A tyrosine on a helix sits at the heart of our binding site, with greasy side chains on one side and an aspartate and a lysine on the other. It belongs to the BTB domain of human Kelch-like protein 13, and our binder is an antibody Fv. Every structure and binding effect we discuss is computed, and none has been measured.

Here is the target: CDVTLMPGDTDDAFPVHRVMMASASDYFKAMFTGGMKEQDLMCIKLHGVSKVGLRKIIDFIYTAKLSLNM

And here is our starting antibody: VH: EVQLVQSGAEVKKPGESLKISCQAFGYTSDLGFFEWIRQMPGQGLEWIGLIFPGISKTNYNENFKGQATLSADKSSSTAYLQWSSLKASDTAMYFCARLGFDFETLRPREYWGQGTMVTVSS VL: DVVMTQTPLSLPVTPGEPASISCTSGQSLLYGGEYNQLHWYLQKPGQSPKLLIYKASNRFSGVPDRFSGSGSGTDFTLKISRVEAEDVGVYFCSQRYASPLTFGQGTKLEIK

The two are predicted to dock like this:
């Protein structure tokens, strides 16, 4: 894992891989590219994003990847 | 369901500035960002840039850096495109789009505004 | 900028017949070995562009199954198994691999 996503209203932390999220999601690709500082990219607080919503998206993306690597 | 409504057509003279808007209606709290794309008469599509209202991030097409400025008003779900010192070659249809993710279907969301025609002539 | 080249630029088609559009990128669009950052759009006359196919082969919500996308790396194809009158418009491929995002020149599909 090389970045941590944090839902803006919780202390929860979701460590993810930039490449996995960016490849599957135009939202995250736009977020992780375009010249952000390294430190800004290590932990990103997603204001207005629920813990449940973020977990669902991450699980969807990583489940698709695991199927492909089999 | 989600609708993007852009401000009306504009007729400008060279050297004038432009500010056009794109307001999202029916917006729910989802992962999304706004993009601006223009289409010159009889030509293809050019990407101008994008803005993330939630994290105050913008990415610009290098060809338009210094001319185009993107901003957003989080409270009204509105994105803005400003263009300084217009030239006749900036005559185009300007589109906004909102890209995001549908939490219920786990599929991408993508909505486009109706376009704003901007004519720059002497 | 990543150059996106479409062929043909003009595509007259008899209703009920298949159609095929090719898109070639100046570099591989396969990001991280995972998904191709290639999308297909249709712009009907007088309308804004609409997404048809995302990540090379996935149909967007509401797109009929007569539309399909294929390809990987640098070479991509959009196919329409049976063209209908409502399919008239300009088809664009686009890449989201590198900034700035770029589009092909467009393929104008017409009923002959």

Numbering runs sequentially along each chain. Antibody residues are labelled heavy-chain or light-chain, and all others are the target's. The heavy chain covers that tyrosine, Tyr27, and the hydrophobic surface around Ile57, while the light chain meets Ser23, Asp26 and Lys29. We compare each candidate with the baseline, the best design so far.

## Light-chain 34

Our first swap is light-chain Glu34Arg, and it ranks better. The glutamate in CDR-L1 forms a salt bridge with Lys65. Arginine gives that up, reaches Met20, and hydrogen-bonds to Ser23 and the Ile61 backbone. The gain might come from these contacts or simply from removing the acid. This becomes the baseline.

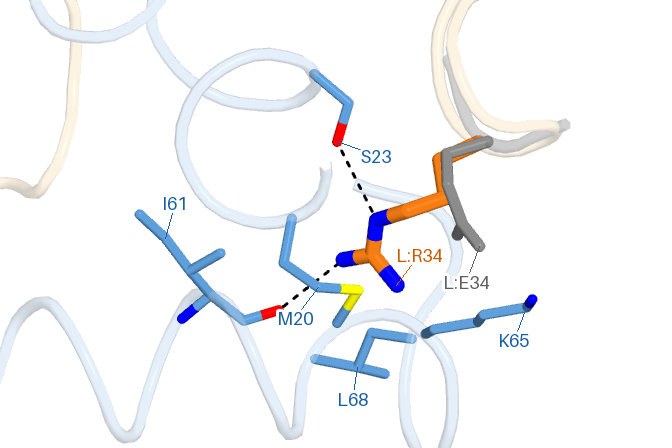
Light-chain Glu34Arg near Met20, Ser23, Ile61 and Lys65, with the old side chain gray, the new one orange and target residues blue. Dashes in these pictures mark polar contacts in a single prediction; the text counts only contacts that most of the models share.

## Light-chain 97

Light-chain Tyr97Trp is predicted to be tolerated, with no real change in rank. Both residues hydrogen-bond to Lys29 through their own backbone, which probably makes the choice of ring unimportant. We keep tyrosine.

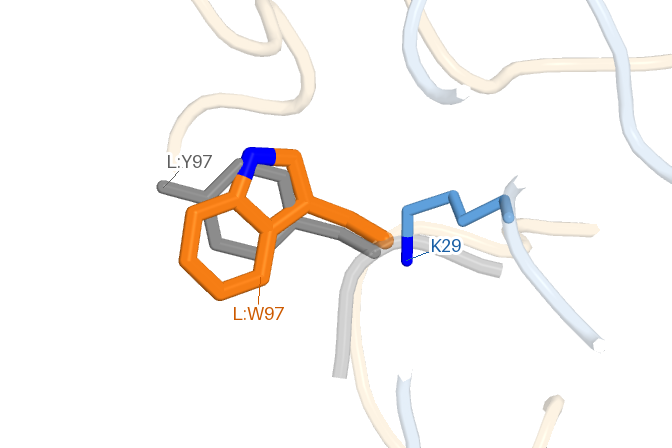
Light-chain Tyr97Trp beside Lys29.

## Heavy-chain 30

With heavy-chain Asp30Lys, computed binding goes down sharply. The aspartate only grazes His47 and Gly48, yet with lysine the model cannot settle on a reliable complex. Reversing the charge may matter, but such faint contacts do not explain the loss. Aspartate stays.

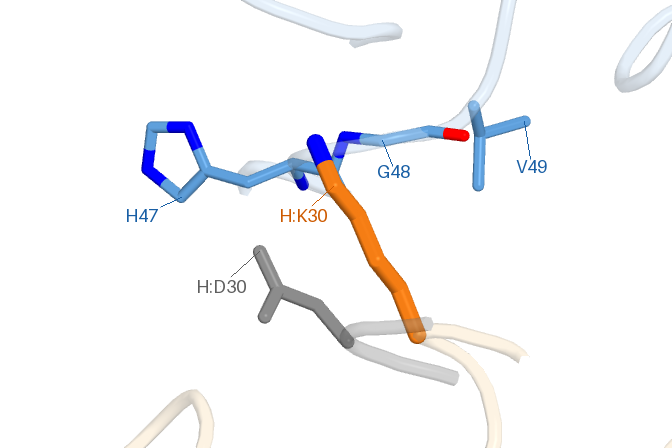
Heavy-chain Asp30Lys, laid onto the earlier pose, near His47, Gly48 and Val49.

## Heavy-chain 108

Heavy-chain Pro108Glu is predicted to be advantageous. The proline in CDR-H3 has no lasting contact, whereas glutamate hydrogen-bonds to Ser25 and the backbone of Asp26 and Tyr27. Exposed backbone NH groups near the start of a helix are good partners for a carboxylate, which plausibly outweighs the nearby negative charge of Asp26. We carry it forward.

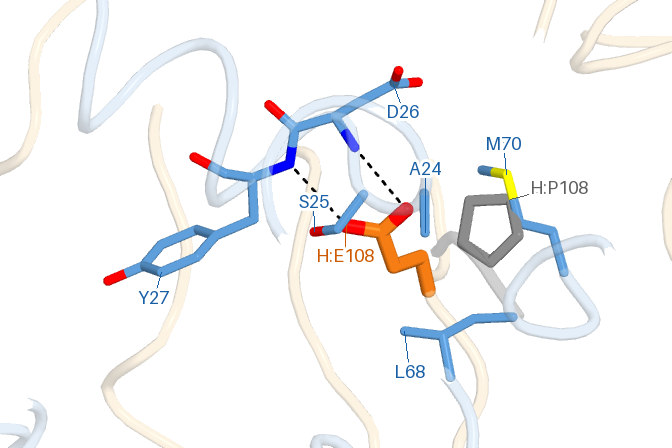
Heavy-chain Pro108Glu with Ser25, Asp26 and Tyr27.

## Heavy-chain 33 and 99

Next we pair heavy-chain Phe33Ile with heavy-chain Leu99Gln, and the candidate ranks worse. Isoleucine keeps the ring's contact with Tyr27 but loses Ala30. Glutamine only brushes Asp26 and Tyr27, where leucine rests against both. Thinner packing is a likely cause, though we cannot divide the blame. Neither swap is kept.

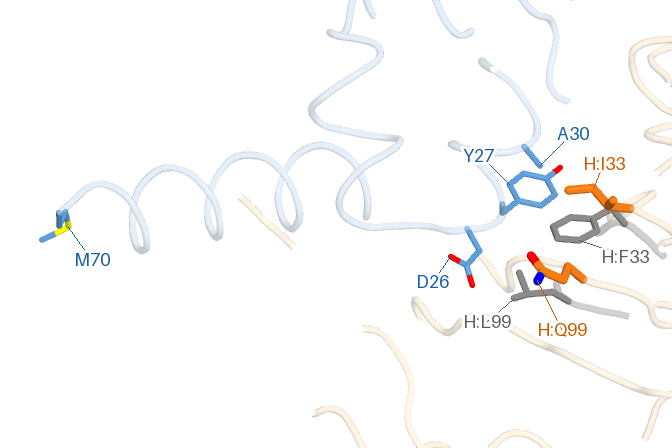
Heavy-chain Phe33Ile and Leu99Gln around Asp26, Tyr27 and Ala30.

## Heavy-chain 106 and light-chain 32

Combining heavy-chain Leu106Phe and light-chain Gly32Glu makes the antibody less likely to bind, by the model. Leucine lies against Lys56, Ile57 and Phe60, and the larger ring loses Phe60. Glutamate adds contact with Val19, but brings a charge to a nonpolar partner. Either could be responsible, and we drop both.

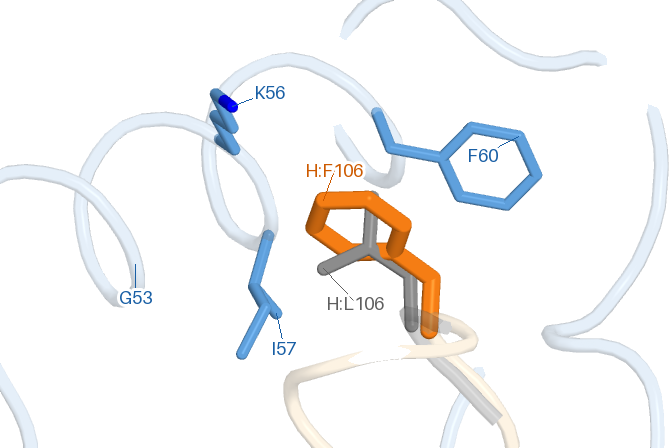
Heavy-chain Leu106Phe near Lys56, Ile57 and Phe60.

## Light-chain 34 again

Light-chain Arg34Gly leaves computed binding about level. Glycine gives up the Met20 contact and the hydrogen bonds to Ser23 and Ile61, at no apparent cost. So the earlier gain may owe more to losing glutamate than to acquiring arginine. The baseline stands.

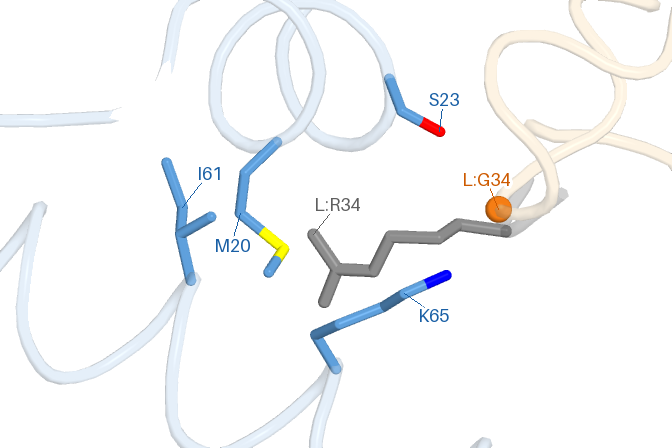
Light-chain Arg34Gly near Met20, Ser23, Ile61 and Lys65.

## Heavy-chain 101

What about heavy-chain Phe101Arg? It ranks about the same. Phenylalanine touches Tyr27, Phe28, Ile57 and Leu68. Arginine keeps Tyr27 and Ile57 and adds a hydrogen bond to Ser25, while heavy-chain Phe103 picks up Tyr27 and Phe28, perhaps compensating for the missing ring. We stay with phenylalanine.

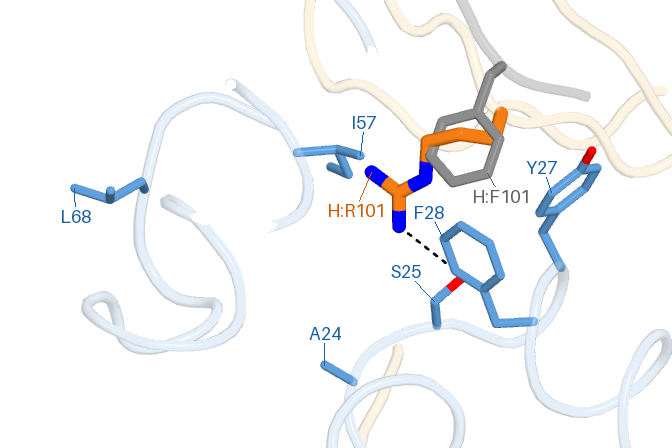
Heavy-chain Phe101Arg among Ser25, Tyr27, Phe28, Ile57 and Leu68.

## Heavy-chain 107

The model finds heavy-chain Arg107His tolerated, neither better nor worse. Histidine settles against Asn69, which arginine hardly reaches, but this small contact seems to add little. Arginine remains.

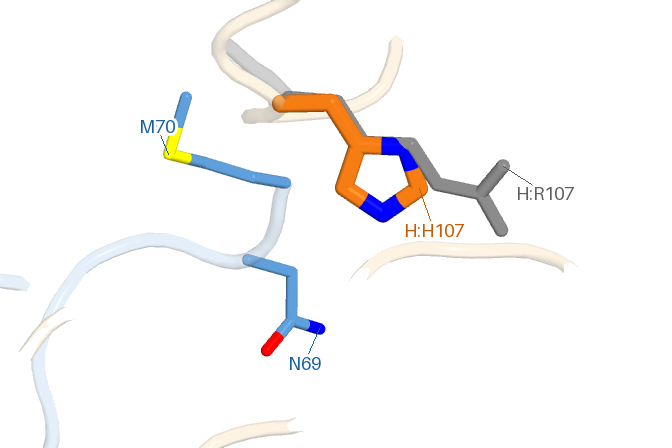
Heavy-chain Arg107His beside Asn69 and Met70.

## Heavy-chain 54 and light-chain 97

Now heavy-chain Gly54Ala comes with light-chain Tyr97Trp, and computed binding goes up. Where glycine in CDR-H2 has no stable contact, alanine meets Leu46 and makes a backbone-to-backbone hydrogen bond with His47. Neighbouring heavy-chain Ile55 also reaches Leu46. Tryptophan merely keeps the bond to Lys29 and was neutral earlier, so alanine is the likelier contributor, although it is never tested alone. Both enter the baseline.

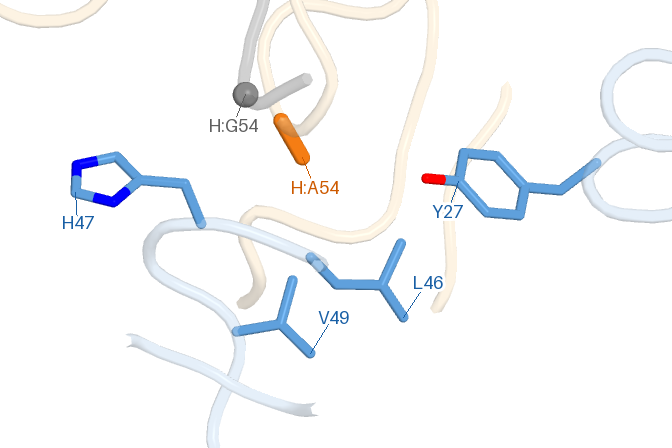
Heavy-chain Gly54Ala near Leu46 and His47, with the old binder laid onto the new pose.

## Heavy-chain 57 and light-chain 96

Heavy-chain Lys57Pro together with light-chain Arg96Tyr is predicted to be severely damaging. Proline touches Met36 but cannot replace the lysine's hydrogen bond to the Gly34 backbone, and the same loop loses its bond to His47. Tyrosine still touches Asp26, without the arginine's salt bridge. Both losses could matter, and we discard the pair.

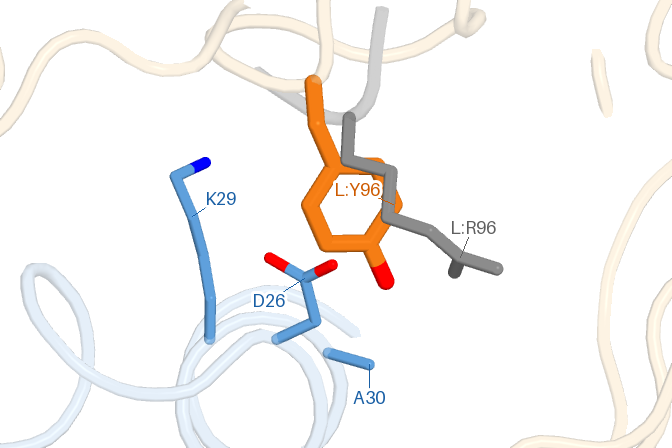
Light-chain Arg96Tyr with Asp26, Lys29 and Ala30.

## Heavy-chain 59

Heavy-chain Asn59Glu ranks worse. Asparagine rests on Gly34, while glutamate only skims Thr33 and Gly34. The backbone bond from heavy-chain Ala54 to His47 also disappears, suggesting that the longer, charged side chain unsettles CDR-H2. We keep asparagine.

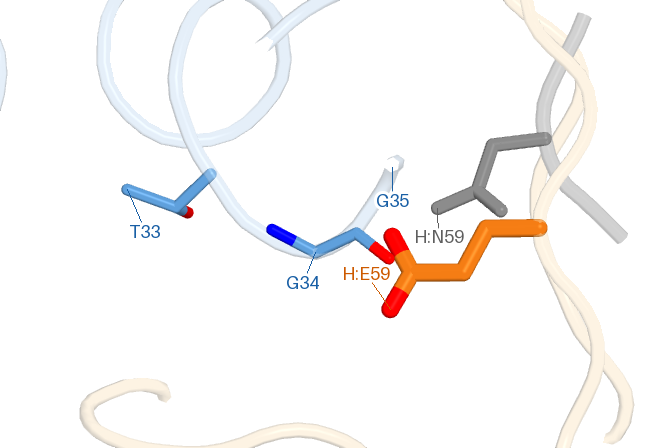
Heavy-chain Asn59Glu beside Thr33, Gly34 and Gly35.

## Heavy-chain 107 and light-chain 97

With heavy-chain Arg107Glu and light-chain Trp97Tyr, the antibody is far less likely to bind, by the model. Glutamate loses the Asn69 contact that arginine makes in this baseline, while tyrosine preserves the bond to Lys29. Since the two rings were interchangeable earlier, suspicion falls on the new acid, right beside heavy-chain Glu108. The contacts alone do not explain so large a drop. We take neither swap.

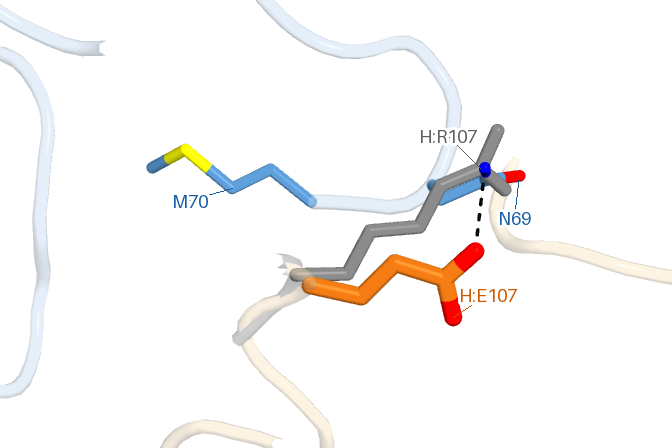
Heavy-chain Arg107Glu near Asn69 and Met70.

## Heavy-chain 31

Computed binding goes down with heavy-chain Leu31Phe. Leucine in CDR-H1 fits against Tyr27, Phe28 and Val49. The ring trades Phe28 for Ile57, and heavy-chain Ile55 loses Leu46. Extra bulk may disturb the neighbouring packing, so leucine stays.

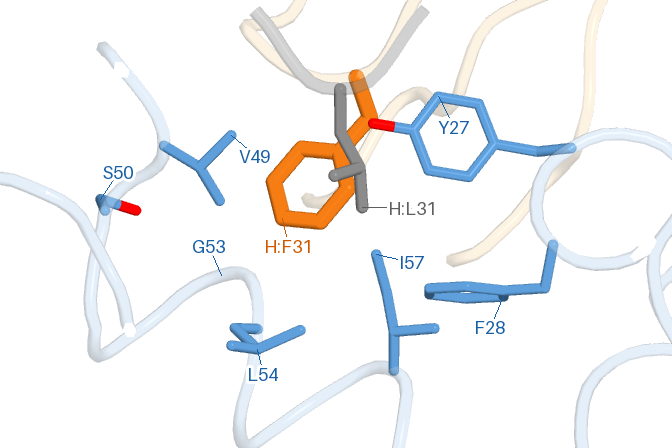
Heavy-chain Leu31Phe among Tyr27, Phe28, Val49 and Ile57.

## Heavy-chain 103

Heavy-chain Phe103Met makes no clear difference to the ranking. Methionine keeps Ile57 and loses Gly53, and the CDR-H2 bond to His47 slips too. An aromatic ring seems optional here, but the baseline is unchanged.

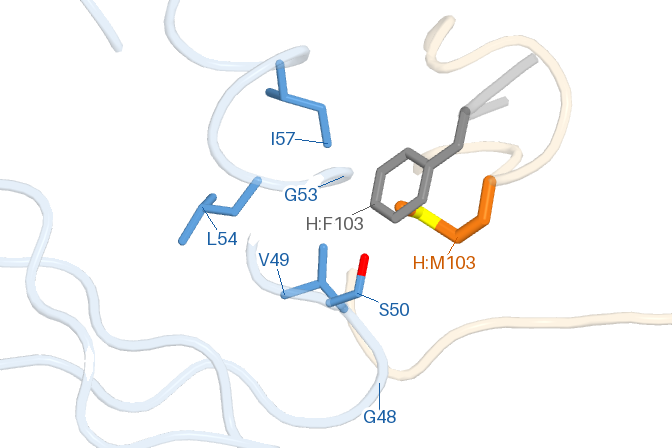
Heavy-chain Phe103Met near Gly53 and Ile57.

## Heavy-chain 103 and light-chain 34

Pairing heavy-chain Phe103Ile with light-chain Arg34Asn is predicted to be advantageous. Isoleucine keeps Gly53 and lets go of Ile57. Asparagine abandons the contacts with Met20 and Ser23, while nearby light-chain Gly32 gains a backbone hydrogen bond to Lys65. Smaller side chains may let the loops sit better, but we cannot credit either swap alone. We adopt both.

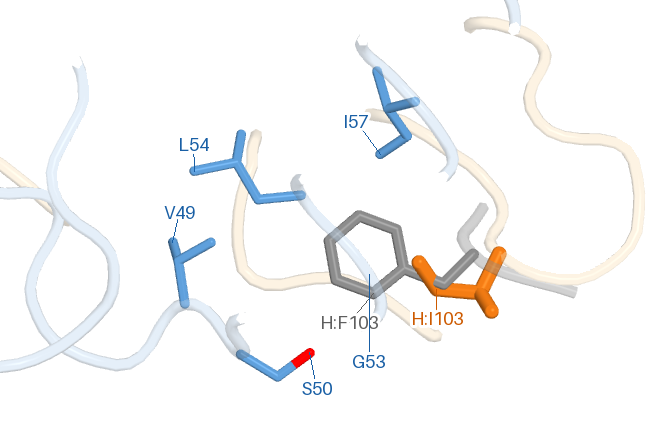
Heavy-chain Phe103Ile near Val49, Gly53 and Ile57.

## Heavy-chain 33 and 106

The candidate with heavy-chain Phe33Trp and Leu106Arg ranks far worse. Tryptophan adds Asp26 to the contacts with Tyr27 and Ala30, but heavy-chain Leu99 loses Asp26. Arginine keeps Phe60 and loses Lys56, whose charge it shares. Crowding, repulsion or both could be at work, and the baseline holds.

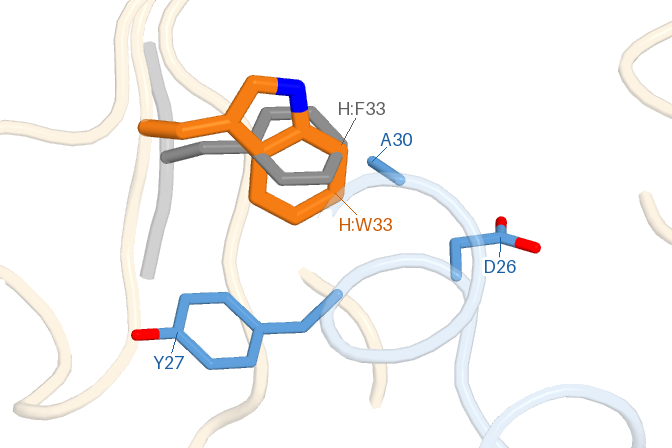
Heavy-chain Phe33Trp with Asp26, Tyr27 and Ala30.

## Heavy-chain 32 and 101

Heavy-chain Gly32Asp plus heavy-chain Phe101Tyr is predicted to be damaging. Aspartate, like glycine, scarcely meets Tyr27. Tyrosine gains a hydrogen bond to Ser25 but loses Ile61, and heavy-chain Ala54 loses Leu46 and His47. Because position 101 accepted arginine earlier, polarity there is an unlikely sole explanation, and replacing the flexible glycine may contribute. We keep neither.

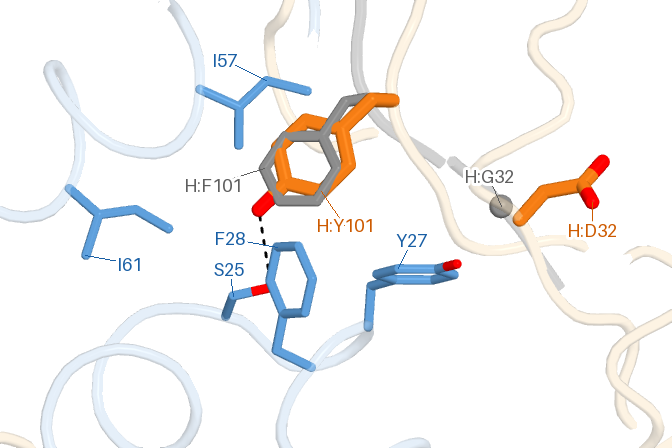
Heavy-chain Phe101Tyr and Gly32Asp near Ser25, Tyr27, Phe28, Ile57 and Ile61.

## What the target wants

Our best design carries heavy-chain Gly54Ala, Phe103Ile and Pro108Glu, with light-chain Glu34Asn and Tyr97Trp. It ranks far better than the start, and its predicted interface is confident.

Here is its sequence: VH: EVQLVQSGAEVKKPGESLKISCQAFGYTSDLGFFEWIRQMPGQGLEWIGLIFPAISKTNYNENFKGQATLSADKSSSTAYLQWSSLKASDTAMYFCARLGFDIETLREREYWGQGTMVTVSS VL: DVVMTQTPLSLPVTPGEPASISCTSGQSLLYGGNYNQLHWYLQKPGQSPKLLIYKASNRFSGVPDRFSGSGSGTDFTLKISRVEAEDVGVYFCSQRWASPLTFGQGTKLEIK

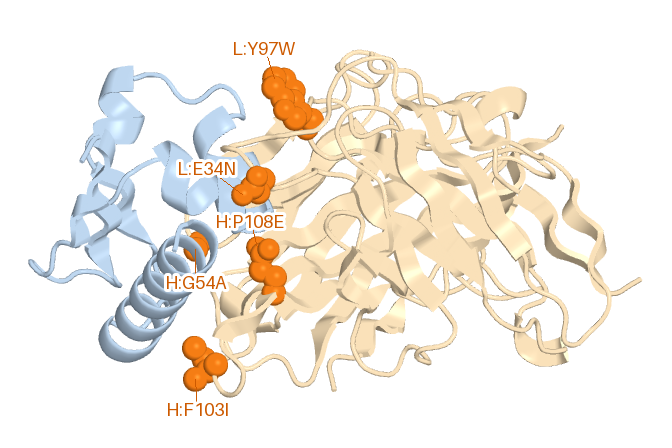
The final complex, with the target pale blue, the binder pale orange and side chains that differ from the start as orange spheres.

The predictions favor a close-fitting hydrophobic cover over Tyr27, Phe28, Ala30, Ile57 and Phe60, supplied by heavy-chain Leu31, Phe33, Leu99, Phe101 and Leu106. Position 101 also tolerates arginine, and heavy-chain 103 accepts several nonpolar shapes.

Around that core, they favor reaching the target's backbone, with heavy-chain Glu108 at Asp26 and Tyr27 and small heavy-chain Ala54 at His47. Light-chain Lys55 and Arg96 offer positive charge beside Asp26. Either tyrosine or tryptophan at light-chain 97 holds Lys29, and light-chain 34 seems to need no target contact of its own.

They disfavor lysine at heavy-chain 30, extra bulk at heavy-chain 31, and glutamate at heavy-chain 59 or light-chain 34. On the less certain evidence of paired swaps, they also argue against an acid at heavy-chain 107 and against replacing heavy-chain Phe33, Lys57 or Leu106, or light-chain Arg96.